Interface edits to an antibody Fv against a YcxB family protein

Target, a YcxB family protein from the Bacillus subtilis group: MQIVYRKNERLKRKRTYTINPQGIQIKFKNSDTLFQWYKVTAVTEYKRLILMKTSSSQMILIPKRFFTFENELHSFRELVTTYGQAKKLKLQS

Starting Fv: VH: QVQLQESGGGLVQPRGSLKLSCAASGFTFSDDIMNWVRQAPGKGLEWVARILTKNNDYATYYADSVRDRFTISRDDSQSMLYLQMNNLKTEDTGIYYCVRLDPKTFLEYWGQGTTLTVSS VL: DIQLTQSPSSLAVSAGEKVTMNCKSSQNLSLFRFSINALAWYRQKPGQSPKLLIYWGSTRASGVPDRFTGSGSGTDFTLTISSVQAEDLAVYYCKQMRLVPTFGGGTKLEIK

Modelled complex:
């Protein structure tokens, strides 16, 4: 599952989000970082985005439009619920 | 090195109660998802209950067959998993396995089981 | 509840033969359209506790020989043993890996 995100309005830079069993892989330029589910300490689901916080205090914004098929958002909630270690889970059911 | 030792099984009359225990060692118990799985004599496997970690507020989940009769709990300071079983039925007879799920690797580790017999 | 139906219920083969067994789910186990199948396979040898073989549909657990291959997606899954050995005498179970898991009924493998 891949998101294209424009960071700079003068430069159309692609940021690729890949969900795998271990977590969320984020590729940006030459950076390729895996944010593992078990290191996620907070998840808050808003109307149009999901905010994730890691044990290293990193914050990850995931636009909900990323989930293009109906069951994918439910699957994401399930992965975070099952394998995440988030003390604060504010998810929509 | 990972060890799971179930205990507390035995013979109980219908509508009786029994508490199973599982002692864990060789890993950081508090970081892991814990489960009970049972197997009736000569039958297949049935997942019974799951308890998440402290960071998930120890959320619990149960199979429909045991909901409201069984209570899963854990004591992280003593590395112990429990299953309180009330209003037992003959259908609850079987081997009960303690199962560790490591959320980092998704690997599972199973104990040897303890046998519960519910008979009049 | 997600129901898993395993087939065949039992089979017998000679050592060295290829074995294929199936698990069918009442619901789609692909968590995302192109990846992540929430299905695991277990082997239970006589008198022993079950052992995890395959998770996420096709990933072998640590220490599992490469003769064991998990495949399939969606609702249809297959465990293949490429060259059966005597030690593979067991009952094999599939399990869906959702938050509230369920097991299939098992496939008994006998070695002639």
């Amino acid at each position: 599952m891949q998101i294209v995100y424009r960071k700079n309005e003068r430069l159309k830079r692609k940021r690729t989000y890949t969900i795998n069993p271990q977590g969320i892989q984020i590729k940006f330029k030459n950076s390729d970082t895996l944010f593992q589910w078990y290191k996620v300490t907070a998840v808050t689901e808003y109307k149009r985005l999901i905010l994730m916080k890691t044990s290293s205090s990193q914050m990850i914004l995931i636009p909900k439009r990323f989930f293009t098929f109906e069951n994918e958002l439910h699957s994401f909630r399930e992965l975070v619920t099952t394998y995440g270690q988030a003390k604060k889970l504010k998810l929509q059911s | 090195q990972v060890q799971l030792q179930e205990s507390g099984g035995g013979l109980v009359q219908p509508r009786g109660s029994l508490k199973l225990s599982c002692a864990a060692s060789g890993f950081t118990f508090s970081d892991d998802i814990m489960n009970w799985v049972r197997q009736a004599p000569g039958k297949g496997l049935e997942w019974v209950a799951r308890i998440l970690t402290k960071n998930n507020d120890y959320a619990t989940y149960y199979a429909d067959s045991v909901r409201d009769r069984f209570t899963i709990s854990r004591d992280d300071s003593q590395s112990m998993l429990y299953l309180q079983m009330n209003n037992l039925k003959t259908e609850d007879t079987g081997i009960y396995y303690c199962v560790r799920l490591d959320p980092k690797t998704f690997l599972e580790y199973w104990g040897q089981g303890t046998t519960l017999t519910v008979s009049s | 509840d997600i129901q898993l139906t395993q087939s065949p219920s039992s089979l017998a083969v000679s050592a060295g033969e290829k074995v294929t067994m199936n698990c069918k789910s009442s619901q789609n186990l692909s968590l995302f359209r192109f990846s992540i199948n929430a299905l695991a396979w277990y082997r239970q040898k006589p008198g022993q506790s079950p052992k995890l073989l395959i998770y996420w549909g096709s990933t072998r657990a640590s220490g599992v020989p490469d003769r064991f291959t998990g495949s399939g997606s969606g609702t249809d899954f297959t465990l293949t043993i490429s060259s059966v050995q005597a030690e593979d005498l067991a009952v094999y179970y599939c399990k869906q890996m959702r938050l509230v898991p369920t097991f299939g009924g098992g496939t008994k493998l006998e070695i002639k």

The site joins helical residues, including E72, S75, F76, E78, L79, T82 and Y83, to strand residues M1 and I19 and loop residues such as P21, F67 and Q85. Target residues have no prefix, while H: and L: mark the binder's heavy and light chains, each numbered sequentially. All structures and binding outcomes are computed, with no experiment behind them. Each trial starts from the best design so far, called the template.

Trial 1. Once H:I33M and H:N55Q are introduced, the predicted interaction weakens greatly. In the template, H:I33 grazes T82 and H:N55, in CDR-H2, rests against Q85. Both replacements are longer and may fit poorly, but the variant cannot be placed reliably, and neither edit can be singled out.

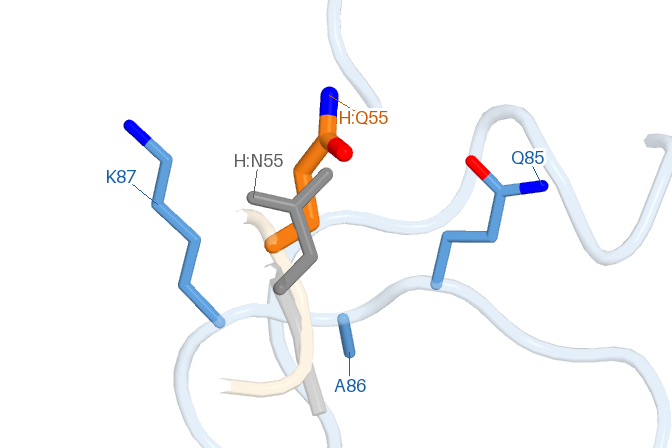
H:N55Q near Q85, A86 and K87, with the old side chain gray, the new one orange and target residues blue. Only one of the repeated predictions is pictured each time, with dashes for its possible hydrogen bonds; the description keeps to bonds found in a majority of the models.

Trial 2. H:D57N and L:R98K on the binder bring predicted binding down against the template. L:R98, in CDR-L3, lies along E78 and forms a salt bridge with it, whereas lysine keeps the charge but hardly reaches E78. Neither residue at H:57 holds a lasting contact, so reduced contact at L:98 is the likelier cause.

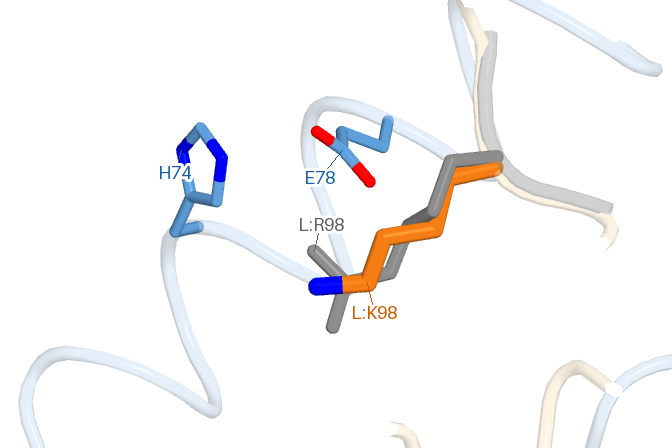
L:R98K with target residues H74 and E78.

Trial 3. Predicted binding after H:N55D is weaker. The side chain exchanges its contact with Q85 for one with K87, without forming a salt bridge, and H:F106 leaves Q22. Since the shape changes little, this position may prefer a neutral amide, which can donate a hydrogen bond, to a carboxylate.

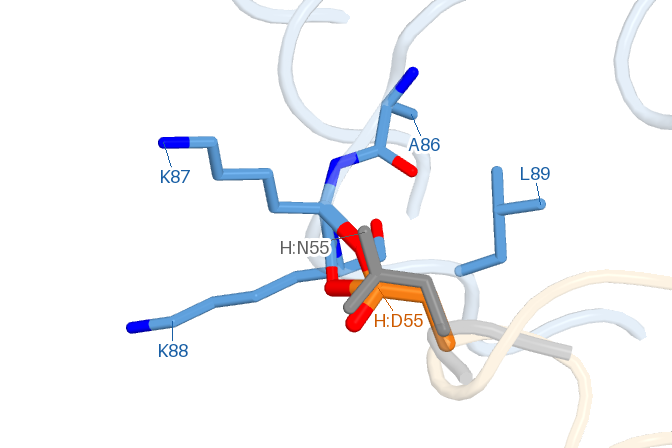
H:N55D near A86, K87, K88 and L89, with the old binder overlaid on the new pose.

Trial 4. The computed effect of H:L107P and L:R33Q on binding is strongly negative. In the template, L:R33 hydrogen-bonds to E72 through its backbone, and H:L107 has no stable target contact. The variant yields no dependable complex. Glutamine could in principle keep a backbone bond, so distortion of CDR-H3 by proline is plausible, though not isolated.

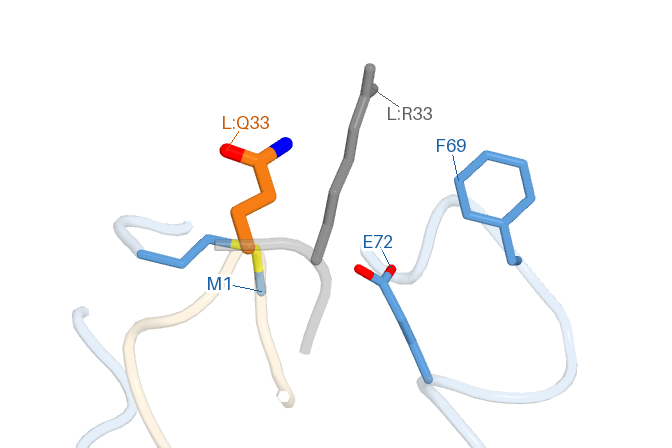
L:R33Q with target residues M1, F69 and E72.

Trial 5. Once H:N56K and L:F34G are introduced, the modelled interaction strengthens, and both edits enter the template. H:N56 only skims the target, but the longer lysine hydrogen-bonds to the backbone of T81 and G84, at a helix end where exposed carbonyls suit a positive charge. L:34 makes no lasting contact either way, yet its neighbours L:F32 and L:S35 gain hydrogen bonds to the backbone of M1 and I19, respectively. Glycine may let CDR-L1 settle, so either edit could be responsible.

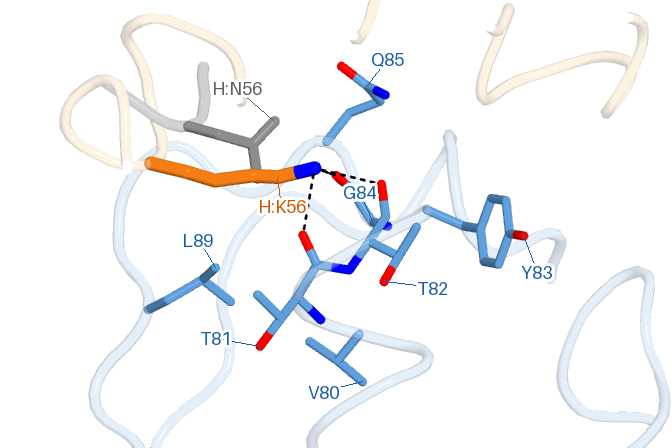
H:N56K with target residues V80 to Q85 and L89.

Trial 6. L:F32H on the binder sends predicted binding far down. The phenylalanine, in CDR-L1, sits among the nonpolar side chains of M1, I19, F67, F76 and L79. Histidine retains only I19 from that group, touching T18 and hydrogen-bonding to E72 instead, while L:S35 loses its bonds to the target backbone. A smaller, polar ring appears ill suited to this hydrophobic patch.

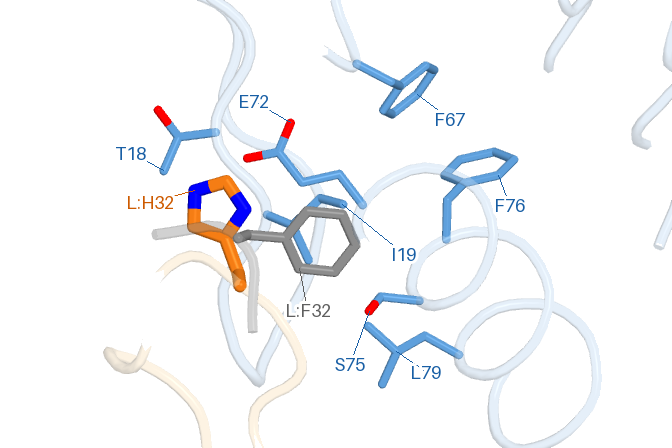
L:F32H with target residues T18, I19, F67, E72 and F76.

Trial 7. Modelled binding after H:K56F and L:F32R is much weaker. No trustworthy pose emerges, so any explanation rests on the template. Phenylalanine at H:56 cannot donate the lysine's hydrogen bonds to T81 and G84, and arginine at L:32 would bring a charge into the hydrophobic patch. Either change might suffice.

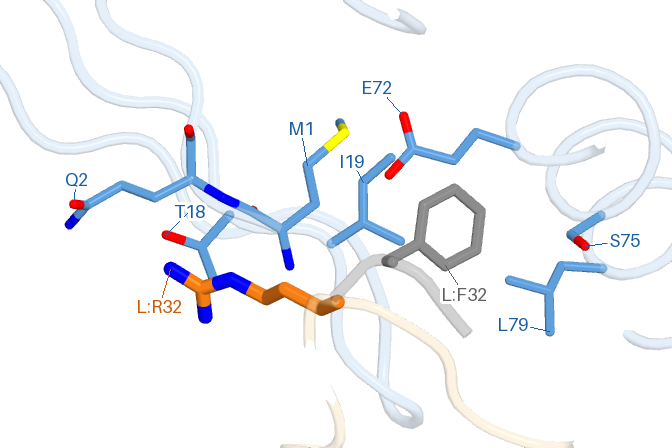
L:F32R overlaid on the template's pose, near M1, I19, E72, S75 and L79.

Trial 8. The predicted effect of H:I33T and L:R98N on binding is sharply negative. In the template, H:I33 of CDR-H1 now leans on T82, while L:R98 hydrogen-bonds to S75 and pairs with E78. The variant's placement is uncertain. Both replacements are shorter and offer less aliphatic surface, which may cost packing along the helix.

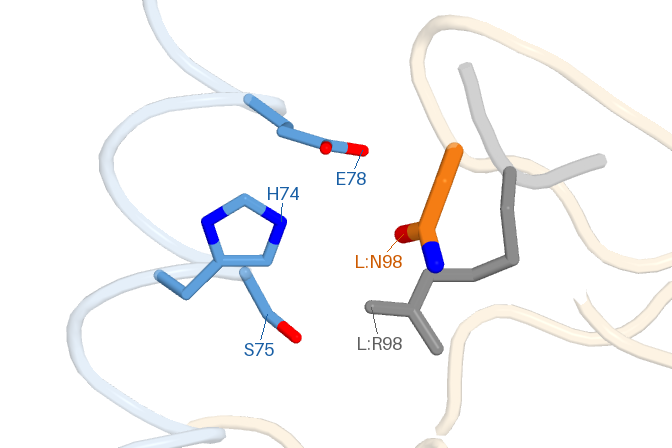
L:R98N with target residues H74, S75 and E78.

Trial 9. Once H:N55M and H:P103S are introduced, the computed interaction weakens. Methionine stays against K87 but loses the hydrogen bond that H:N55 now makes to the Q85 backbone. In CDR-H3, serine bonds to Q85 but gives up proline's contact with Y83 and may loosen the loop. The new contacts apparently do not repay these losses, although each edit's share is unknown.

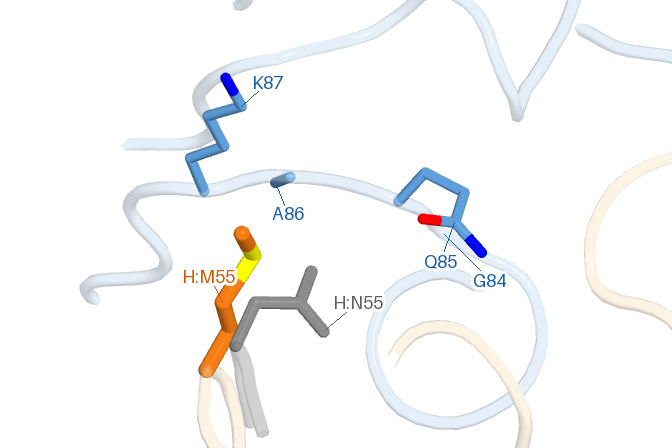
H:N55M with target residues G84 to K87.

Trial 10. L:R98L on the binder moves predicted binding up, and the edit joins the template. Leucine replaces the hydrogen bond to S75 and the salt bridge to E78 with packing against the same residues. L:L31 also gains E72 and F76, and H:L101 gains Y83, although L:F32 sheds some contacts. The charge is thus dispensable. Together with the lysine and asparagine variants, this suggests that close aliphatic contact with the helix matters more.

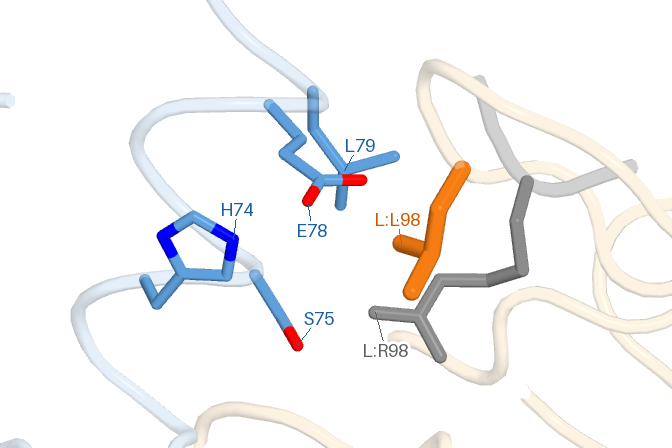
L:R98L with target residues H74, S75, E78 and L79.

Trial 11. Binding after H:F106Q and L:N37K is predicted to be weaker. Glutamine, in CDR-H3, keeps the ring's contact with Y83 and adds hydrogen bonds to Q22 and the P21 backbone. Neither residue at L:37 engages the target steadily, but L:L31 loses E72 and F76, and L:F32 loses a backbone hydrogen bond to E72. A shift in CDR-L1 may outweigh the new bonds.

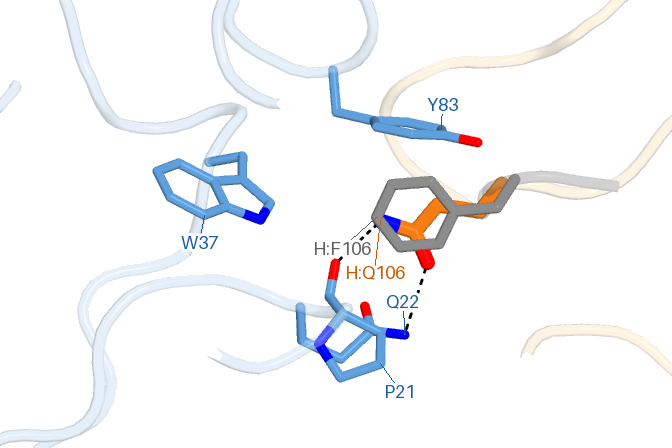
H:F106Q with target residues P21, Q22, W37 and Y83.

Trial 12. The modelled effect of H:F106Q and L:P101L on binding is negative. Glutamine makes the same contacts as in trial 11, and L:L31 again leaves E72 and F76. L:101 holds no target contact before or after, so the proline may help shape CDR-L3, but a cost from the glutamine cannot be excluded.

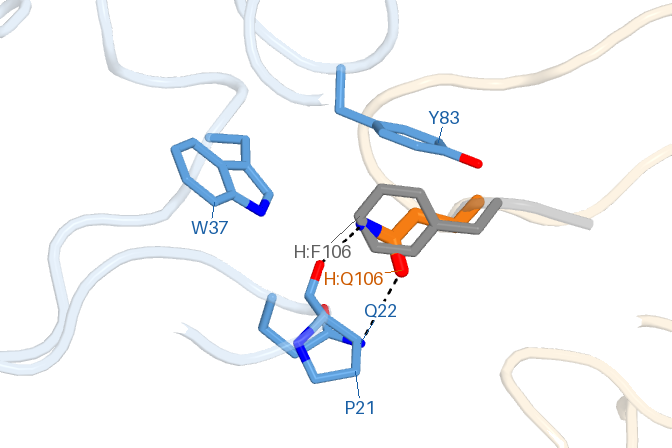
H:F106Q beside P21, Q22, W37 and Y83 of the target.

Trial 13. Once H:L101R and L:F32Y are introduced, the predicted interaction weakens severely. In the template, H:L101 meets Y83, and L:F32 nestles among M1, I19, F67 and F76. The variant gives no reliable arrangement to inspect. The edits bring a charge and a hydroxyl to largely nonpolar contacts, and either could be costly to bury.

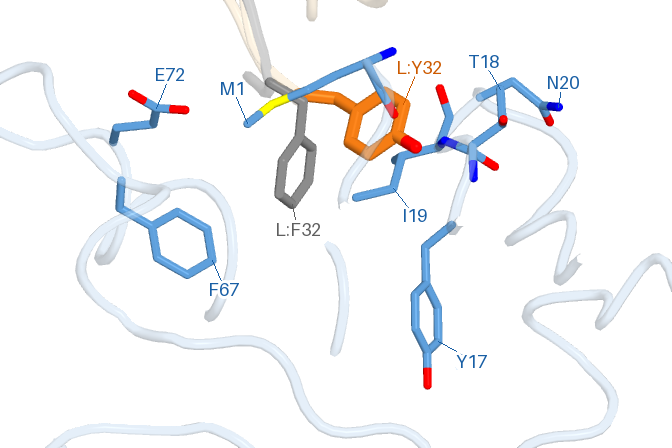
L:F32Y overlaid on the template's pose, near M1, I19, F67 and E72.

Trial 14. H:F106Q and L:A38F on the binder take predicted binding up, and both are carried forward. Alanine at L:38 makes no lasting contact, whereas phenylalanine reaches S75 and L79. Glutamine bonds to the P21 backbone and lies against Q22 and Y83, and L:L31 gains F67. Because H:F106Q also appears in two poorer designs, the added ring is the likelier source of the gain, though neither edit is tested alone.

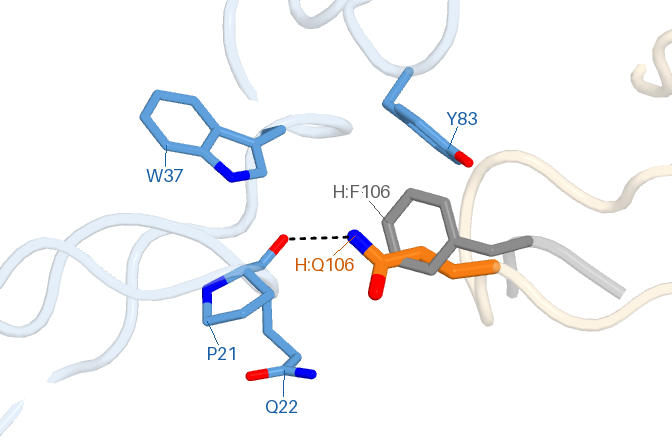
H:F106Q shown with the target's P21, Q22, W37 and Y83.

Trial 15. Computed binding after L:S30Y is far weaker. This CDR-L1 serine only brushes E72, and tyrosine finds no stable partner, so local contacts do not explain the drop. The heavy chain loses its links from H:D57 to K87, H:P103 to Y38 and H:K104 to Q36, suggesting that the bulky ring shifts the whole binder.

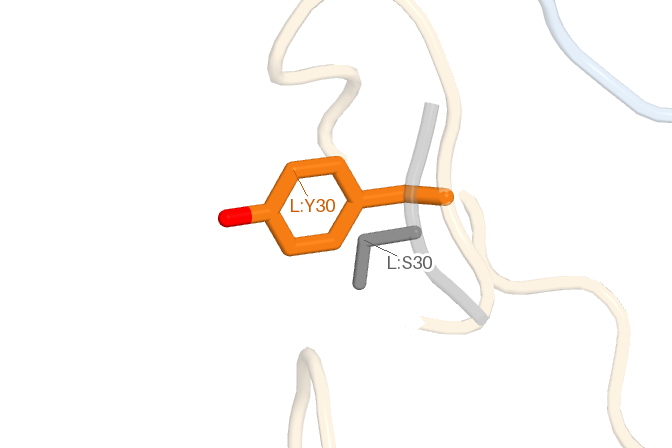
L:S30Y with the old binder overlaid on the new pose and no target residue near enough to draw.

Trial 16. The predicted effect of L:R33A and L:L39V on binding is roughly neutral, and the template is retained. L:R33 only grazes M1 and T68, while the alanine and both residues at L:39 lack steady contacts. Trimming these CDR-L1 side chains seems to remove little that the interface uses.

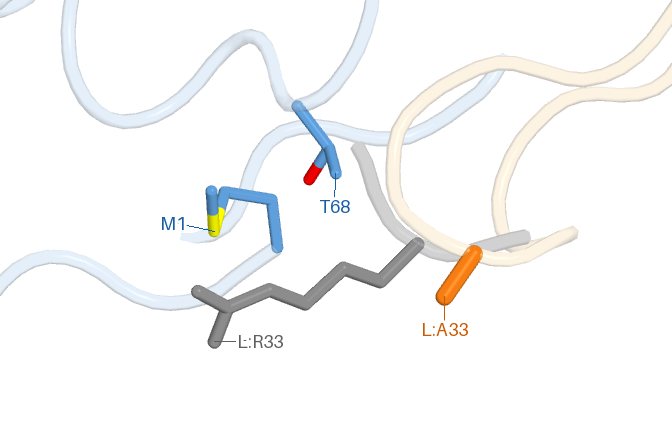
L:R33A with target residues M1 and T68.

The best design comes from trial 14 and carries H:N56K, H:F106Q, L:F34G, L:A38F and L:R98L. Its interface is modelled with confidence, and its predicted binding is far better than that of the starting Fv.

Final Fv: VH: QVQLQESGGGLVQPRGSLKLSCAASGFTFSDDIMNWVRQAPGKGLEWVARILTKNKDYATYYADSVRDRFTISRDDSQSMLYLQMNNLKTEDTGIYYCVRLDPKTQLEYWGQGTTLTVSS VL: DIQLTQSPSSLAVSAGEKVTMNCKSSQNLSLFRGSINFLAWYRQKPGQSPKLLIYWGSTRASGVPDRFTGSGSGTDFTLTISSVQAEDLAVYYCKQMLLVPTFGGGTKLEIK

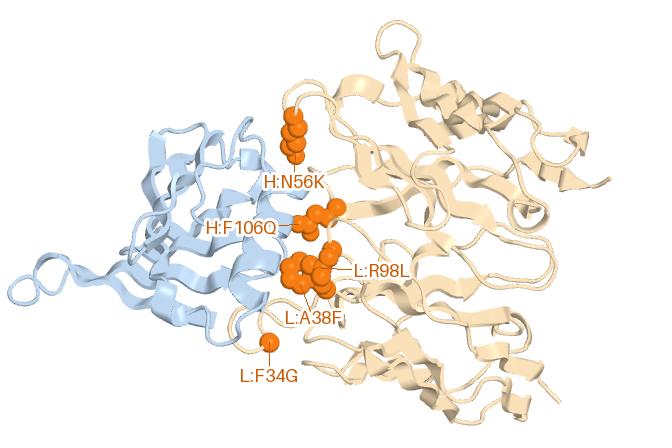
The final complex, with the target pale blue, the binder pale orange and side chains that differ from the start as orange spheres.

Against this target, the predictions favor a largely nonpolar light-chain face. Phenylalanine at L:32 occupies the patch around M1, I19, F67 and F76, supported by L:L31, while L:F38, L:W56, L:L98 and L:L99 cover the helix from S75 to Y83. On the heavy chain, they favor nonpolar packing from H:I33, H:L101 and H:P103 around T82 and Y83, bordered by hydrogen-bond donors to the target backbone: lysine at H:56 for the helix end and asparagine at H:55 for Q85. H:D57 pairs with K87, and glutamine at H:106 is accommodated, though its own benefit is unproven. The predictions disfavor polar or charged replacements at L:32, a bulky ring at L:30 and an acid at H:55. Less certainly, since these edits come only in pairs, they also disfavor lysine or asparagine at L:98 and adding or removing prolines in CDR-H3 or removing the one in CDR-L3.